# Mutational analysis of a nanobody designed against 4a-hydroxytetrahydrobiopterin dehydratase

Target, 4a-hydroxytetrahydrobiopterin dehydratase: MQWNELNNTITKTFEFNSYLDGIDFVNEVANLAEQENHHPDIEIVYCKVTISLTTHDVGGLTDKDYKLAKLIDDLNI

Starting nanobody (VHH): EVQLVESGGGLVQPGGSLRLSCAASGFTPGTYEMSWVRQAPGKGLEWVSYIVDEYDFINYADSVKGRFTISRDNSKNTLYLQMNSLRAEDTASYYCARHIVDDRDHVVWGQGTLVTVSS

Predicted structure:
Amino acid sequence: MQWNELNNTITKTFEFNSYLDGIDFVNEVANLAEQENHHPDIEIVYCKVTISLTTHDVGGLTDKDYKLAKLIDDLNI
Amino acid sequence: EVQLVESGGGLVQPGGSLRLSCAASGFTPGTYEMSWVRQAPGKGLEWVSYIVDEYDFINYADSVKGRFTISRDNSKNTLYLQMNSLRAEDTASYYCARHIVDDRDHVVWGQGTLVTVSS
Repeated sequence: MQWNELNNTITKTFEFNSYLDGIDFVNEVANLAEQENHHPDIEIVYCKVTISLTTHDVGGLTDKDYKLAKLIDDLNI
Repeated sequence: EVQLVESGGGLVQPGGSLRLSCAASGFTPGTYEMSWVRQAPGKGLEWVSYIVDEYDFINYADSVKGRFTISRDNSKNTLYLQMNSLRAEDTASYYCARHIVDDRDHVVWGQGTLVTVSS
């Protein structure tokens, strides 16, 4: 699944076999966000986790957004 | 100075395939977005696909998803657009574009290559 770009934001939904697997993923994303000092919006709905990235102070997409998206994709789910 | 040169356009029947190339030269350091944009006769520009080179981040317009594939070679000097299942509405001049991700105001454009899909 590719990241979807809409309104200067890239968004991707990840699906998990269990609720707690989704929470573990969220914790891994949070660690990456702290490491990169760049924090996505995270939405958890049951076993689906939706990550949205943008750079608010620019009002659009920057290198930080694409870098974090790749780091998130490289997580072993 | 960055220069972009497209090639591979031509006449093809509906349902056929073409592969476009965009050769880039004159690099400066940076993380680049490289794009394909098309202009049908008498119409405005329509974005087709892009790749953010450093991260292999790829996106497509809905009108071409599943039919077109953007890629680049190992040297990262050439961008490709593989166009399959071509339709009459794909008839357009196809342009390659490139800019540094954080510098969207300074886009370099190629001269374009014409694709005609016709019986």

The site on the target comprises helical residues Asp63, Tyr66, Lys67, Ala69 and Lys70, strand residues Glu5 and Ile10, and loop residues Gln2, Trp3, Gly60, Leu61 and Thr62. The starting binder meets it through CDR2 and CDR3. Numbering is sequential along each chain and follows no antibody scheme.

All structures and binding effects described here are computed, not measured. Each mutant is built on, and compared with, the best design so far, called the reference.

## 1. Met34 to Asp

Relative to the starting design, Met34 to Asp in CDR1 makes the nanobody a better predicted binder. Neither side chain makes a lasting contact with the target, so the effect appears indirect. Elsewhere, binder Tyr50 gains a hydrogen bond to target Tyr66, and binder Asp56 gains a salt bridge with target Lys70. These may account for the improvement, although how the mutation produces them is unclear. This mutant becomes the reference.

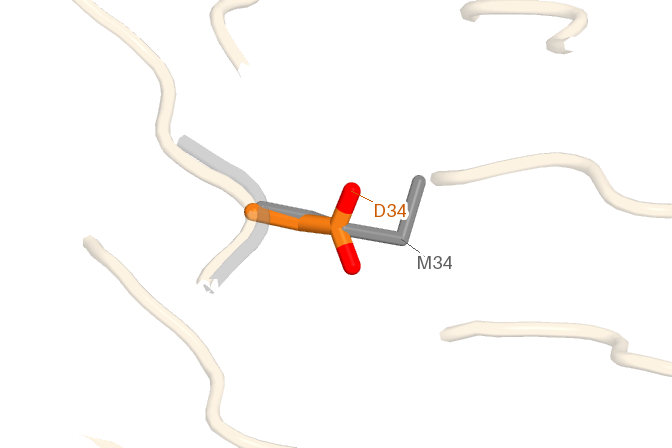
Met34 to Asp, with the old side chain gray and the new one orange; target residues, blue in other close-ups, are too distant to be drawn. In every panel, a dashed line is a polar contact in that particular model; only those that persist from model to model count as bonds in the text.

## 2. Asp102 to Ser

Predicted binding strength for the Asp102 to Ser mutant is lower than for the reference. In CDR3, Asp102 rests against target Thr62 and hydrogen-bonds to the backbone of target Asp63. Serine only grazes target Leu61 and Thr62, and binder Tyr55 also loses its hydrogen bond to Asp63. A carboxylate is a good acceptor for backbone NH groups, a role the shorter, neutral serine probably cannot fill here. Asp102 is kept.

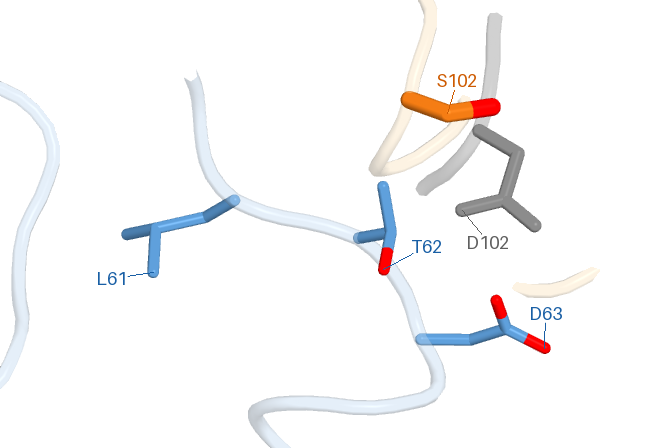
Asp102 to Ser, with target Leu61, Thr62 and Asp63.

## 3. Asn59 to Tyr and Asp102 to Glu

With Asn59 to Tyr and Asp102 to Glu, predicted binding is greatly diminished. In the reference, Asn59 in CDR2 hydrogen-bonds to target Gln2, while Asp102 engages target Thr62 and Asp63. The mutant cannot be placed reliably on the target. Glutamate keeps the charge but may overreach the backbone, and tyrosine may be too bulky; the two effects cannot be separated. Neither mutation is retained.

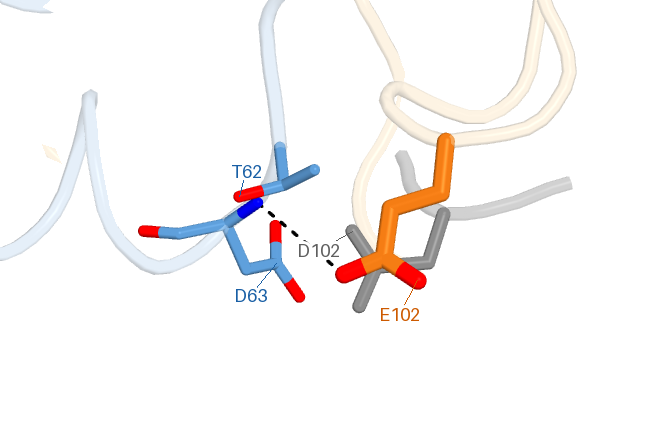
Asp102 to Glu, with target Thr62 and Asp63.

## 4. Phe57 to Trp and Asp102 to Gln

When Phe57 to Trp is combined with Asp102 to Gln, predicted binding goes down sharply. Phe57 in CDR2 lies against a largely hydrophobic patch formed by target Trp3, Ile10, Tyr66 and Ala69. The mutations enlarge this ring while lengthening and neutralizing the side chain that binds the target's Asp63 backbone. No dependable complex emerges, and either change could be responsible. The reference stands.

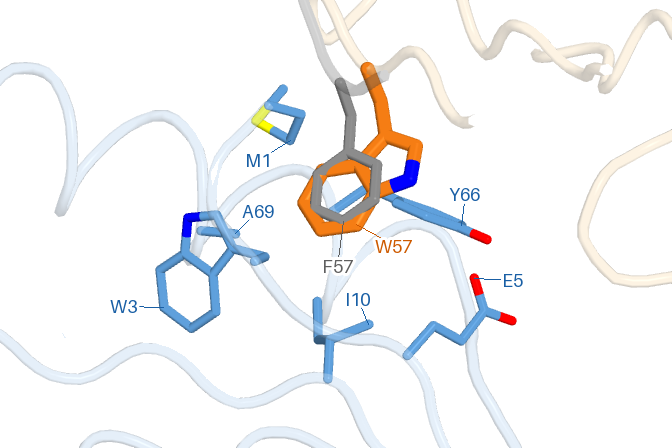
Phe57 to Trp, with target Met1, Trp3, Glu5, Ile10, Tyr66 and Ala69.

## 5. Arg104 to Leu

Relative to the reference, Arg104 to Leu makes the nanobody a much poorer predicted binder. The CDR3 arginine hydrogen-bonds to target Tyr66 and to the backbone of target Leu61, whereas leucine holds no persistent contact. The position seems to need a long hydrogen-bond donor, and leucine offers neither the reach nor the polar tip. Arg104 is kept.

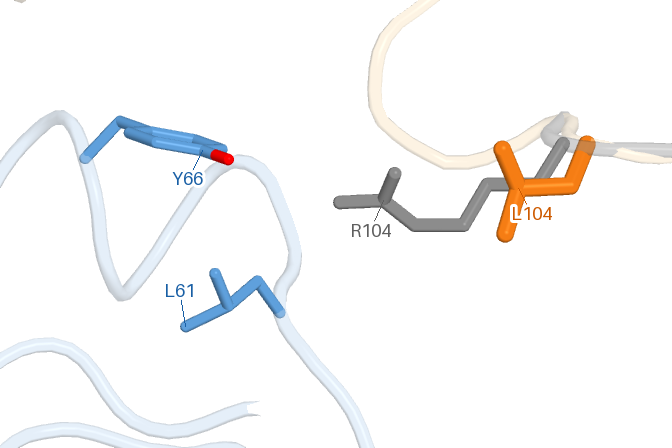
Arg104 to Leu, with target Leu61 and Tyr66.

## 6. Tyr55 to Arg and Ile58 to Lys

Computed binding strength for the mutant carrying Tyr55 to Arg and Ile58 to Lys is far below that of the reference. Tyr55 in CDR2 lies along target Asp63, Tyr66, Lys67 and Lys70 and hydrogen-bonds to Asp63, while binder Ile58 merely brushes target Gln2. The mutant has no well-defined binding mode. Losing the ring and adding positive charge near the target's lysines are plausible causes, but neither mutation is isolated. Both are discarded.

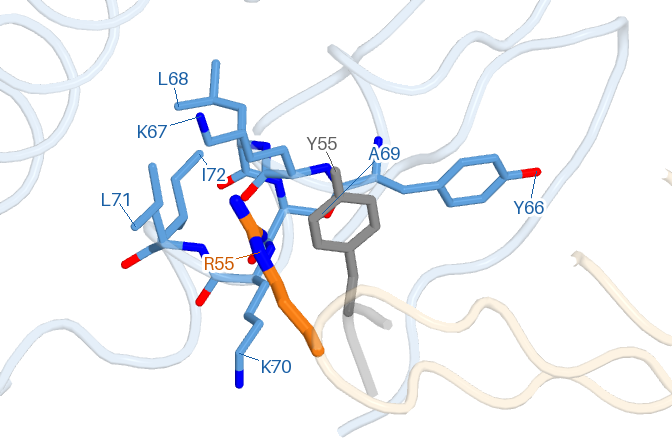
Tyr55 to Arg, overlaid on the reference pose, with target residues Tyr66 through Ile72.

## 7. Glu33 to Leu and His99 to Arg

With Glu33 to Leu and His99 to Arg, predicted binding is enhanced. Binder position 33, in CDR1, only skims target Tyr66 before and after, and position 99, in CDR3, has no stable target contact in either form. Binder Arg104 even loses its hydrogen bond to Tyr66. The contacts therefore do not explain the gain, and neither mutation can be credited alone. Both join Asp34 in the new reference.

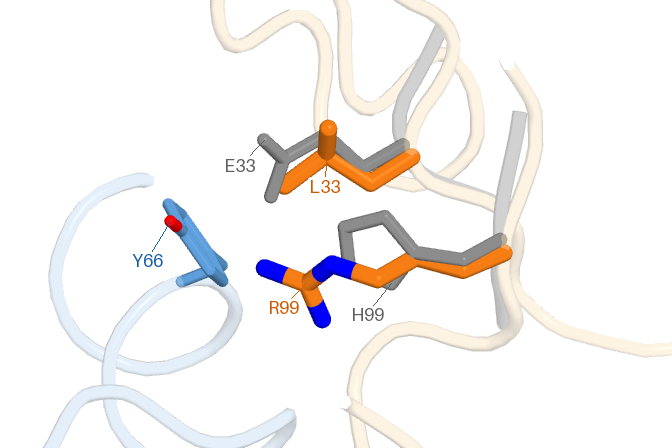
Glu33 to Leu and His99 to Arg, with target Tyr66.

## 8. Tyr55 to Asn

If Tyr55 is mutated to Asn, predicted binding falls steeply. The tyrosine's contacts with the target helix give way to an uncertain placement of the whole binder. Asparagine can form hydrogen bonds, but it probably lacks the length to reach target Asp63 and the flat surface to cover target Tyr66, Lys67 and Lys70. Tyr55 is kept.

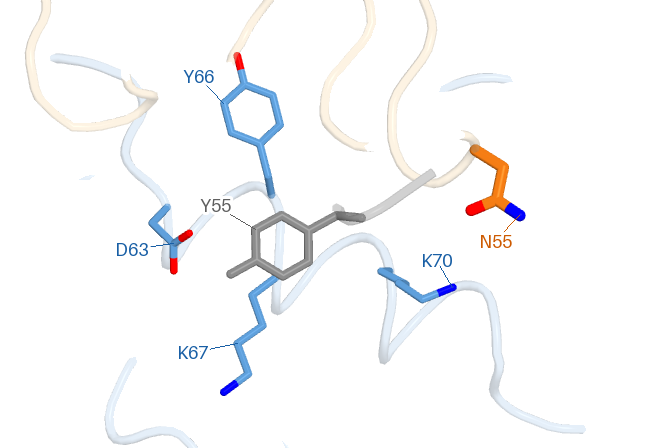
Tyr55 to Asn, overlaid on the reference pose, with target Asp63, Tyr66, Lys67 and Lys70.

## 9. Glu54 to Met and Tyr55 to His

Relative to the reference, Glu54 to Met with Tyr55 to His gives a far poorer predicted binder. Glu54 in CDR2 makes only glancing contact with target Lys70, whereas Tyr55 is extensively engaged. The mutant yields no trustworthy pose. It both shrinks the ring and removes a negative charge near that lysine, so the loss cannot be assigned from this pair alone. The reference is unchanged.

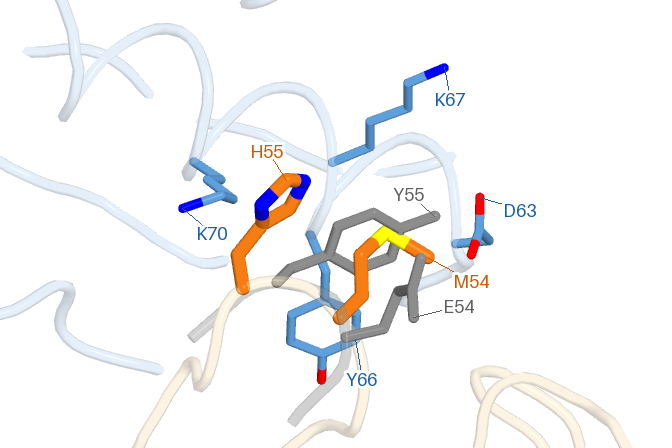
Tyr55 to His and Glu54 to Met, overlaid on the reference pose, with target Asp63, Tyr66, Lys67 and Lys70.

## 10. Asp56 to Gln and Asp102 to Arg

Predicted binding strength for the mutant with Asp56 to Gln and Asp102 to Arg is much lower than for the reference. In CDR2, Gln56 still touches target Lys70, but a neutral hydrogen bond replaces the salt bridge. Arg102 loses the bond to the target's Asp63 backbone and only grazes target Val58, Leu61 and Thr62.

Binder Tyr50 and Tyr55 also lose their hydrogen bonds to target Tyr66 and Asp63, respectively, and binder Val101 leaves Asp63. New contacts from binder Thr31 to target Asp63 and binder Asn59 to target Gln2 evidently do not compensate. Either lost carboxylate may matter, and both aspartates are kept.

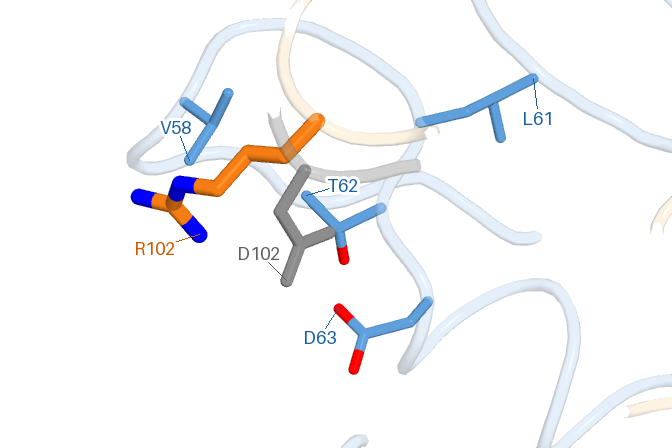
Asp102 to Arg, with target Val58, Leu61, Thr62 and Asp63.

## 11. Tyr55 to Thr

With Tyr55 to Thr, predicted binding is strongly diminished, and the binder's position on the target becomes uncertain. Threonine retains a hydroxyl but holds it close to the backbone, presumably too far from target Asp63 and with no ring to lie along the helix. The mutation is discarded.

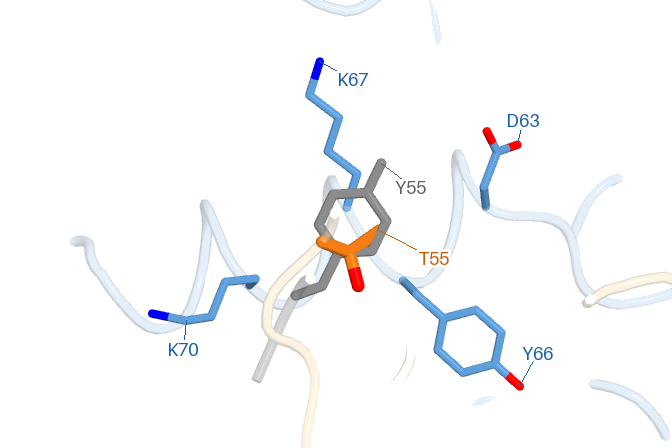
Tyr55 to Thr, with target Asp63, Tyr66, Lys67 and Lys70.

## 12. Tyr55 to His

When Tyr55 to His is made alone, predicted binding drops markedly. Histidine keeps the hydrogen bond to target Asp63 and the packing against Asp63, Tyr66 and Lys67, but no longer covers Lys70. Binder Tyr50 loses its packing with target Glu5, and binder Arg104 its bond to target Leu61, while binder Asn59 and Lys65 gain contacts with target Gln2.

The Asp63 bond is thus insufficient, and the smaller ring may seat the binder less well. This mutation could by itself account for the loss in mutant 9. Tyr55 stays.

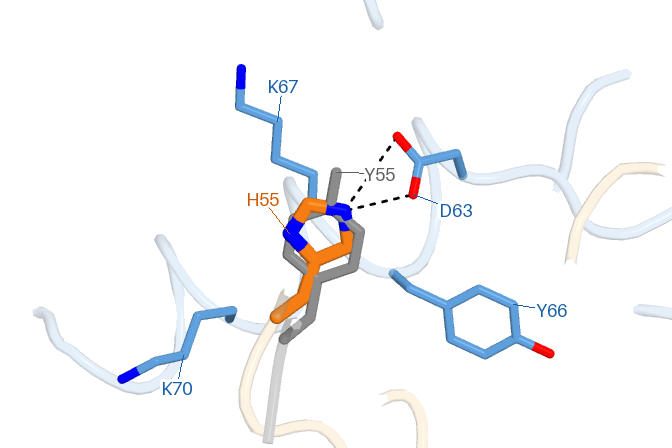
Tyr55 to His, with target Asp63, Tyr66, Lys67 and Lys70.

## 13. Tyr55 to Arg

Relative to the reference, Tyr55 to Arg alone makes the nanobody a much weaker predicted binder, with no reliable pose. Arginine could in principle pair with target Asp63, but it trades a rigid ring for a flexible cation beside target Lys67 and Lys70. A large loss thus arises without the Ile58 change of mutant 6. The reference stands.

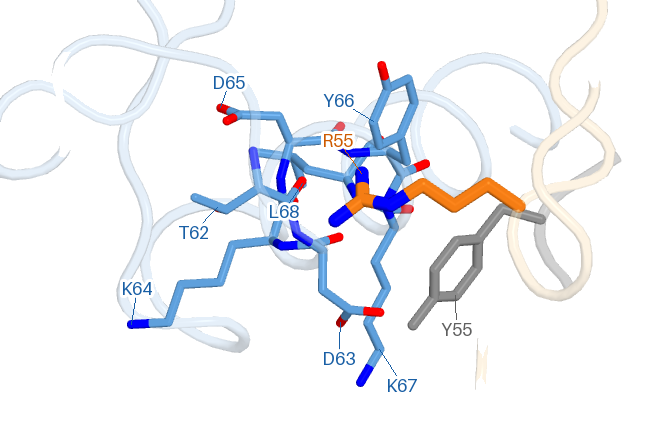
Tyr55 to Arg, overlaid on the reference pose, with target residues Thr62 through Leu68.

## 14. Phe57 to Trp

Computed binding strength for the single Phe57 to Trp mutant is far lower than for the reference. Tryptophan meets the same target residues as phenylalanine, namely Trp3, Ile10, Tyr66 and Ala69, but the binder shifts on the target. The patch seems to accommodate the larger ring only by displacing the binder, so unchanged contact partners need not mean an equal fit. Phe57 is kept.

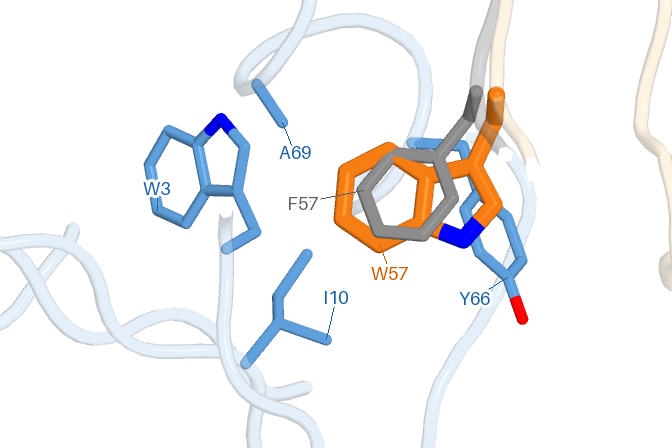
Phe57 to Trp, with target Trp3, Ile10, Tyr66 and Ala69.

## 15. Tyr55 to Asn and Ile58 to Leu

With Tyr55 to Asn and Ile58 to Leu, predicted binding is greatly reduced, and no convincing complex results. Binder Ile58 has only marginal contact with target Gln2, and its conservative replacement does not rescue the loss already seen with Asn55 in mutant 8. Neither mutation is carried forward.

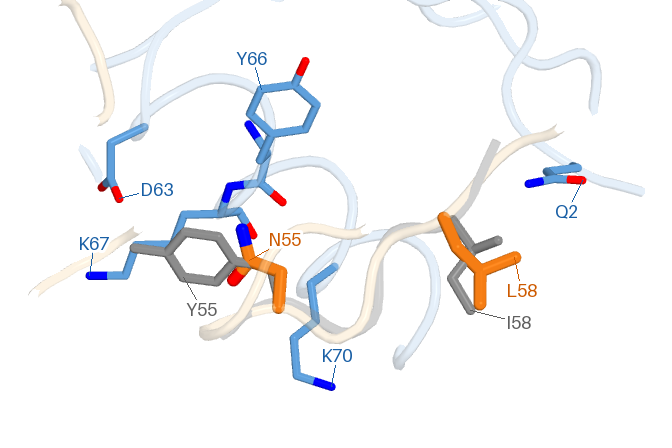
Tyr55 to Asn and Ile58 to Leu, overlaid on the reference pose, with target Gln2, Asp63, Tyr66, Lys67 and Lys70.

## 16. Phe57 to Val

If Phe57 is mutated to Val, predicted binding goes down sharply. Valine still touches target Trp3 and Tyr66 but loses Ile10 and Ala69, suggesting that it is too short to fill the patch. A new hydrogen bond from binder Asn59 to the backbone of target Trp3 does not make up the difference. The mutation is discarded.

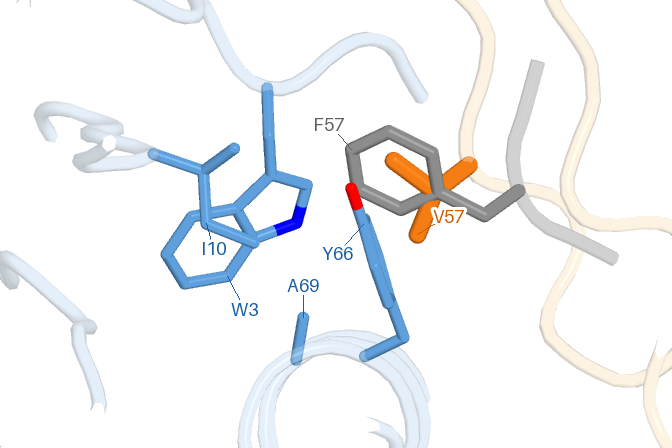
Phe57 to Val, with target Trp3, Ile10, Tyr66 and Ala69.

## 17. Phe57 to Leu

Relative to the reference, Phe57 to Leu gives a much poorer predicted binder. Although longer than valine, leucine likewise contacts target Trp3 and Tyr66 and misses Ile10 and Ala69. Binder Asn59 gains a hydrogen bond, this time to the backbone of target Glu5. Hydrophobicity alone appears insufficient without the reach and flat shape of the phenyl ring. Phe57 stays.

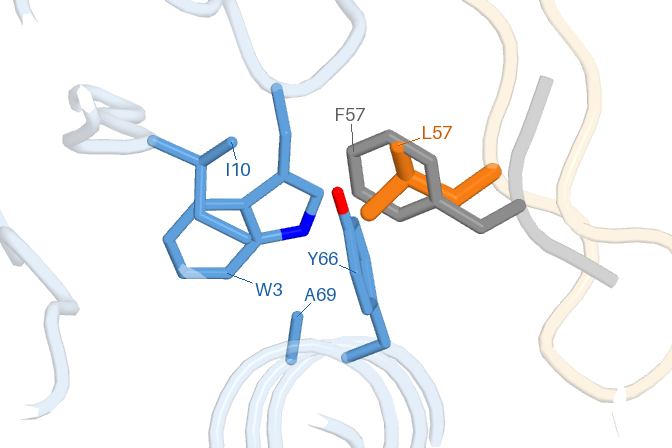
Phe57 to Leu, with target Trp3, Ile10, Tyr66 and Ala69.

## 18. Tyr55 to Ala

Predicted binding strength for the Tyr55 to Ala mutant is far below that of the reference, and its pose is unresolved. Alanine removes both ring and hydroxyl without adding bulk or charge. This suggests that the tyrosine's packing on the target helix and its bond to target Asp63 actively hold the binder in place. The reference is unchanged.

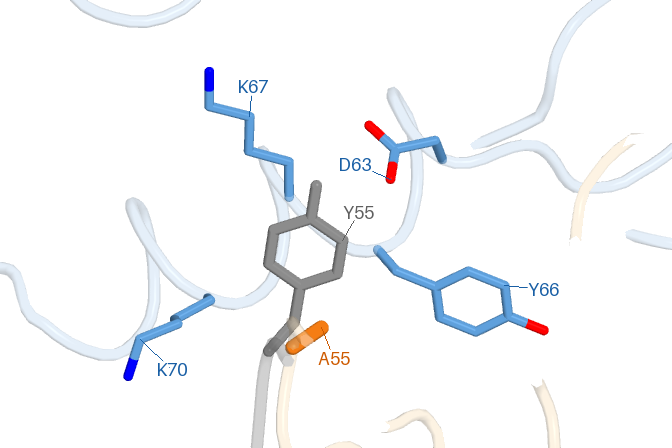
Tyr55 to Ala, overlaid on the reference pose, with target Asp63, Tyr66, Lys67 and Lys70.

## 19. Tyr55 to Trp

With Tyr55 to Trp, predicted binding is diminished, though less than with the other replacements here. Tryptophan preserves the hydrogen bond to target Asp63 and the packing against Asp63, Tyr66, Lys67 and Lys70. Binder Tyr50 loses its hydrogen bond to target Tyr66, while binder Asn59 gains one to target Gln2. A large aromatic donor seems to be the closest substitute, but its bulk may disturb neighboring contacts. Tyr55 is kept.

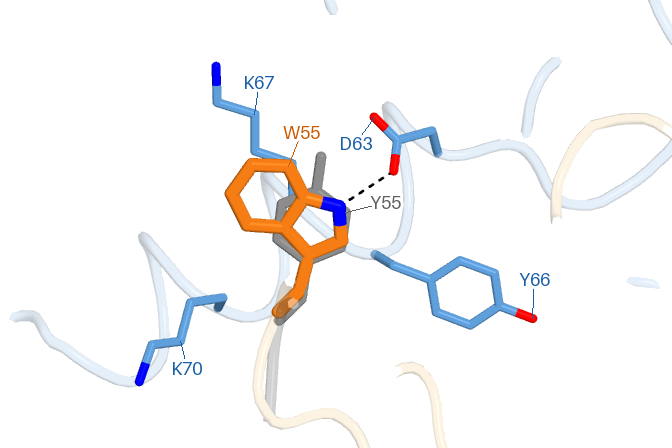
Tyr55 to Trp, with target Asp63, Tyr66, Lys67 and Lys70.

## Final design and requirements of the site

The best design is mutant 7, which carries Glu33 to Leu, Met34 to Asp and His99 to Arg. Its predicted binding is far better than that of the starting nanobody, and its interface is modelled with moderate confidence.

Final sequence: EVQLVESGGGLVQPGGSLRLSCAASGFTPGTYLDSWVRQAPGKGLEWVSYIVDEYDFINYADSVKGRFTISRDNSKNTLYLQMNSLRAEDTASYYCARRIVDDRDHVVWGQGTLVTVSS

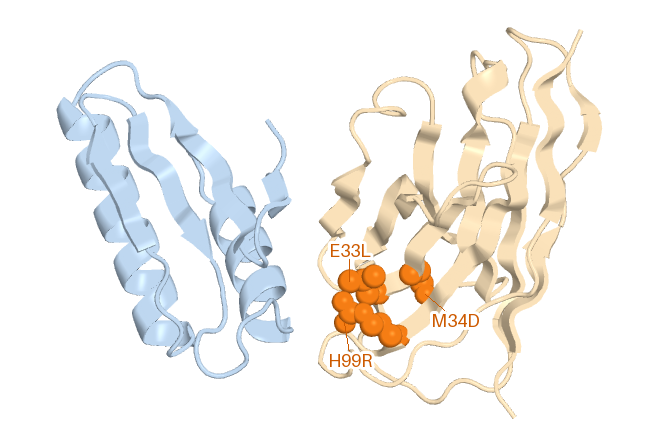
The final complex, with the target pale blue, the binder pale orange and the side chains that differ from the start shown as orange spheres.

The predictions favor closely fitted aromatic residues in the binder's CDR2. Position 55 prefers tyrosine, whose ring spans the target helix from Asp63 to Lys70 while its hydroxyl bonds to Asp63. Position 57 prefers phenylalanine against target Trp3, Ile10, Tyr66 and Ala69. Binder Tyr50, Val52 and Val101 also surround target Tyr66, but were not varied.

Around this core, the predictions favor a short carboxylate at binder position 102 for the target's Asp63 backbone, and a long donor, arginine, at 104 for its Leu61 backbone. Binder Asp56 complements target Lys70, although its contribution was not tested alone.

The changes to avoid are small, flexible or cationic side chains at 55, aliphatic ones at 57, tryptophan at either, and loss of the polar contacts at 102 and 104. The predicted gains come from binder positions 33, 34 and 99, which have little or no target contact. The models thus favor preserving the direct contacts and varying the residues around them.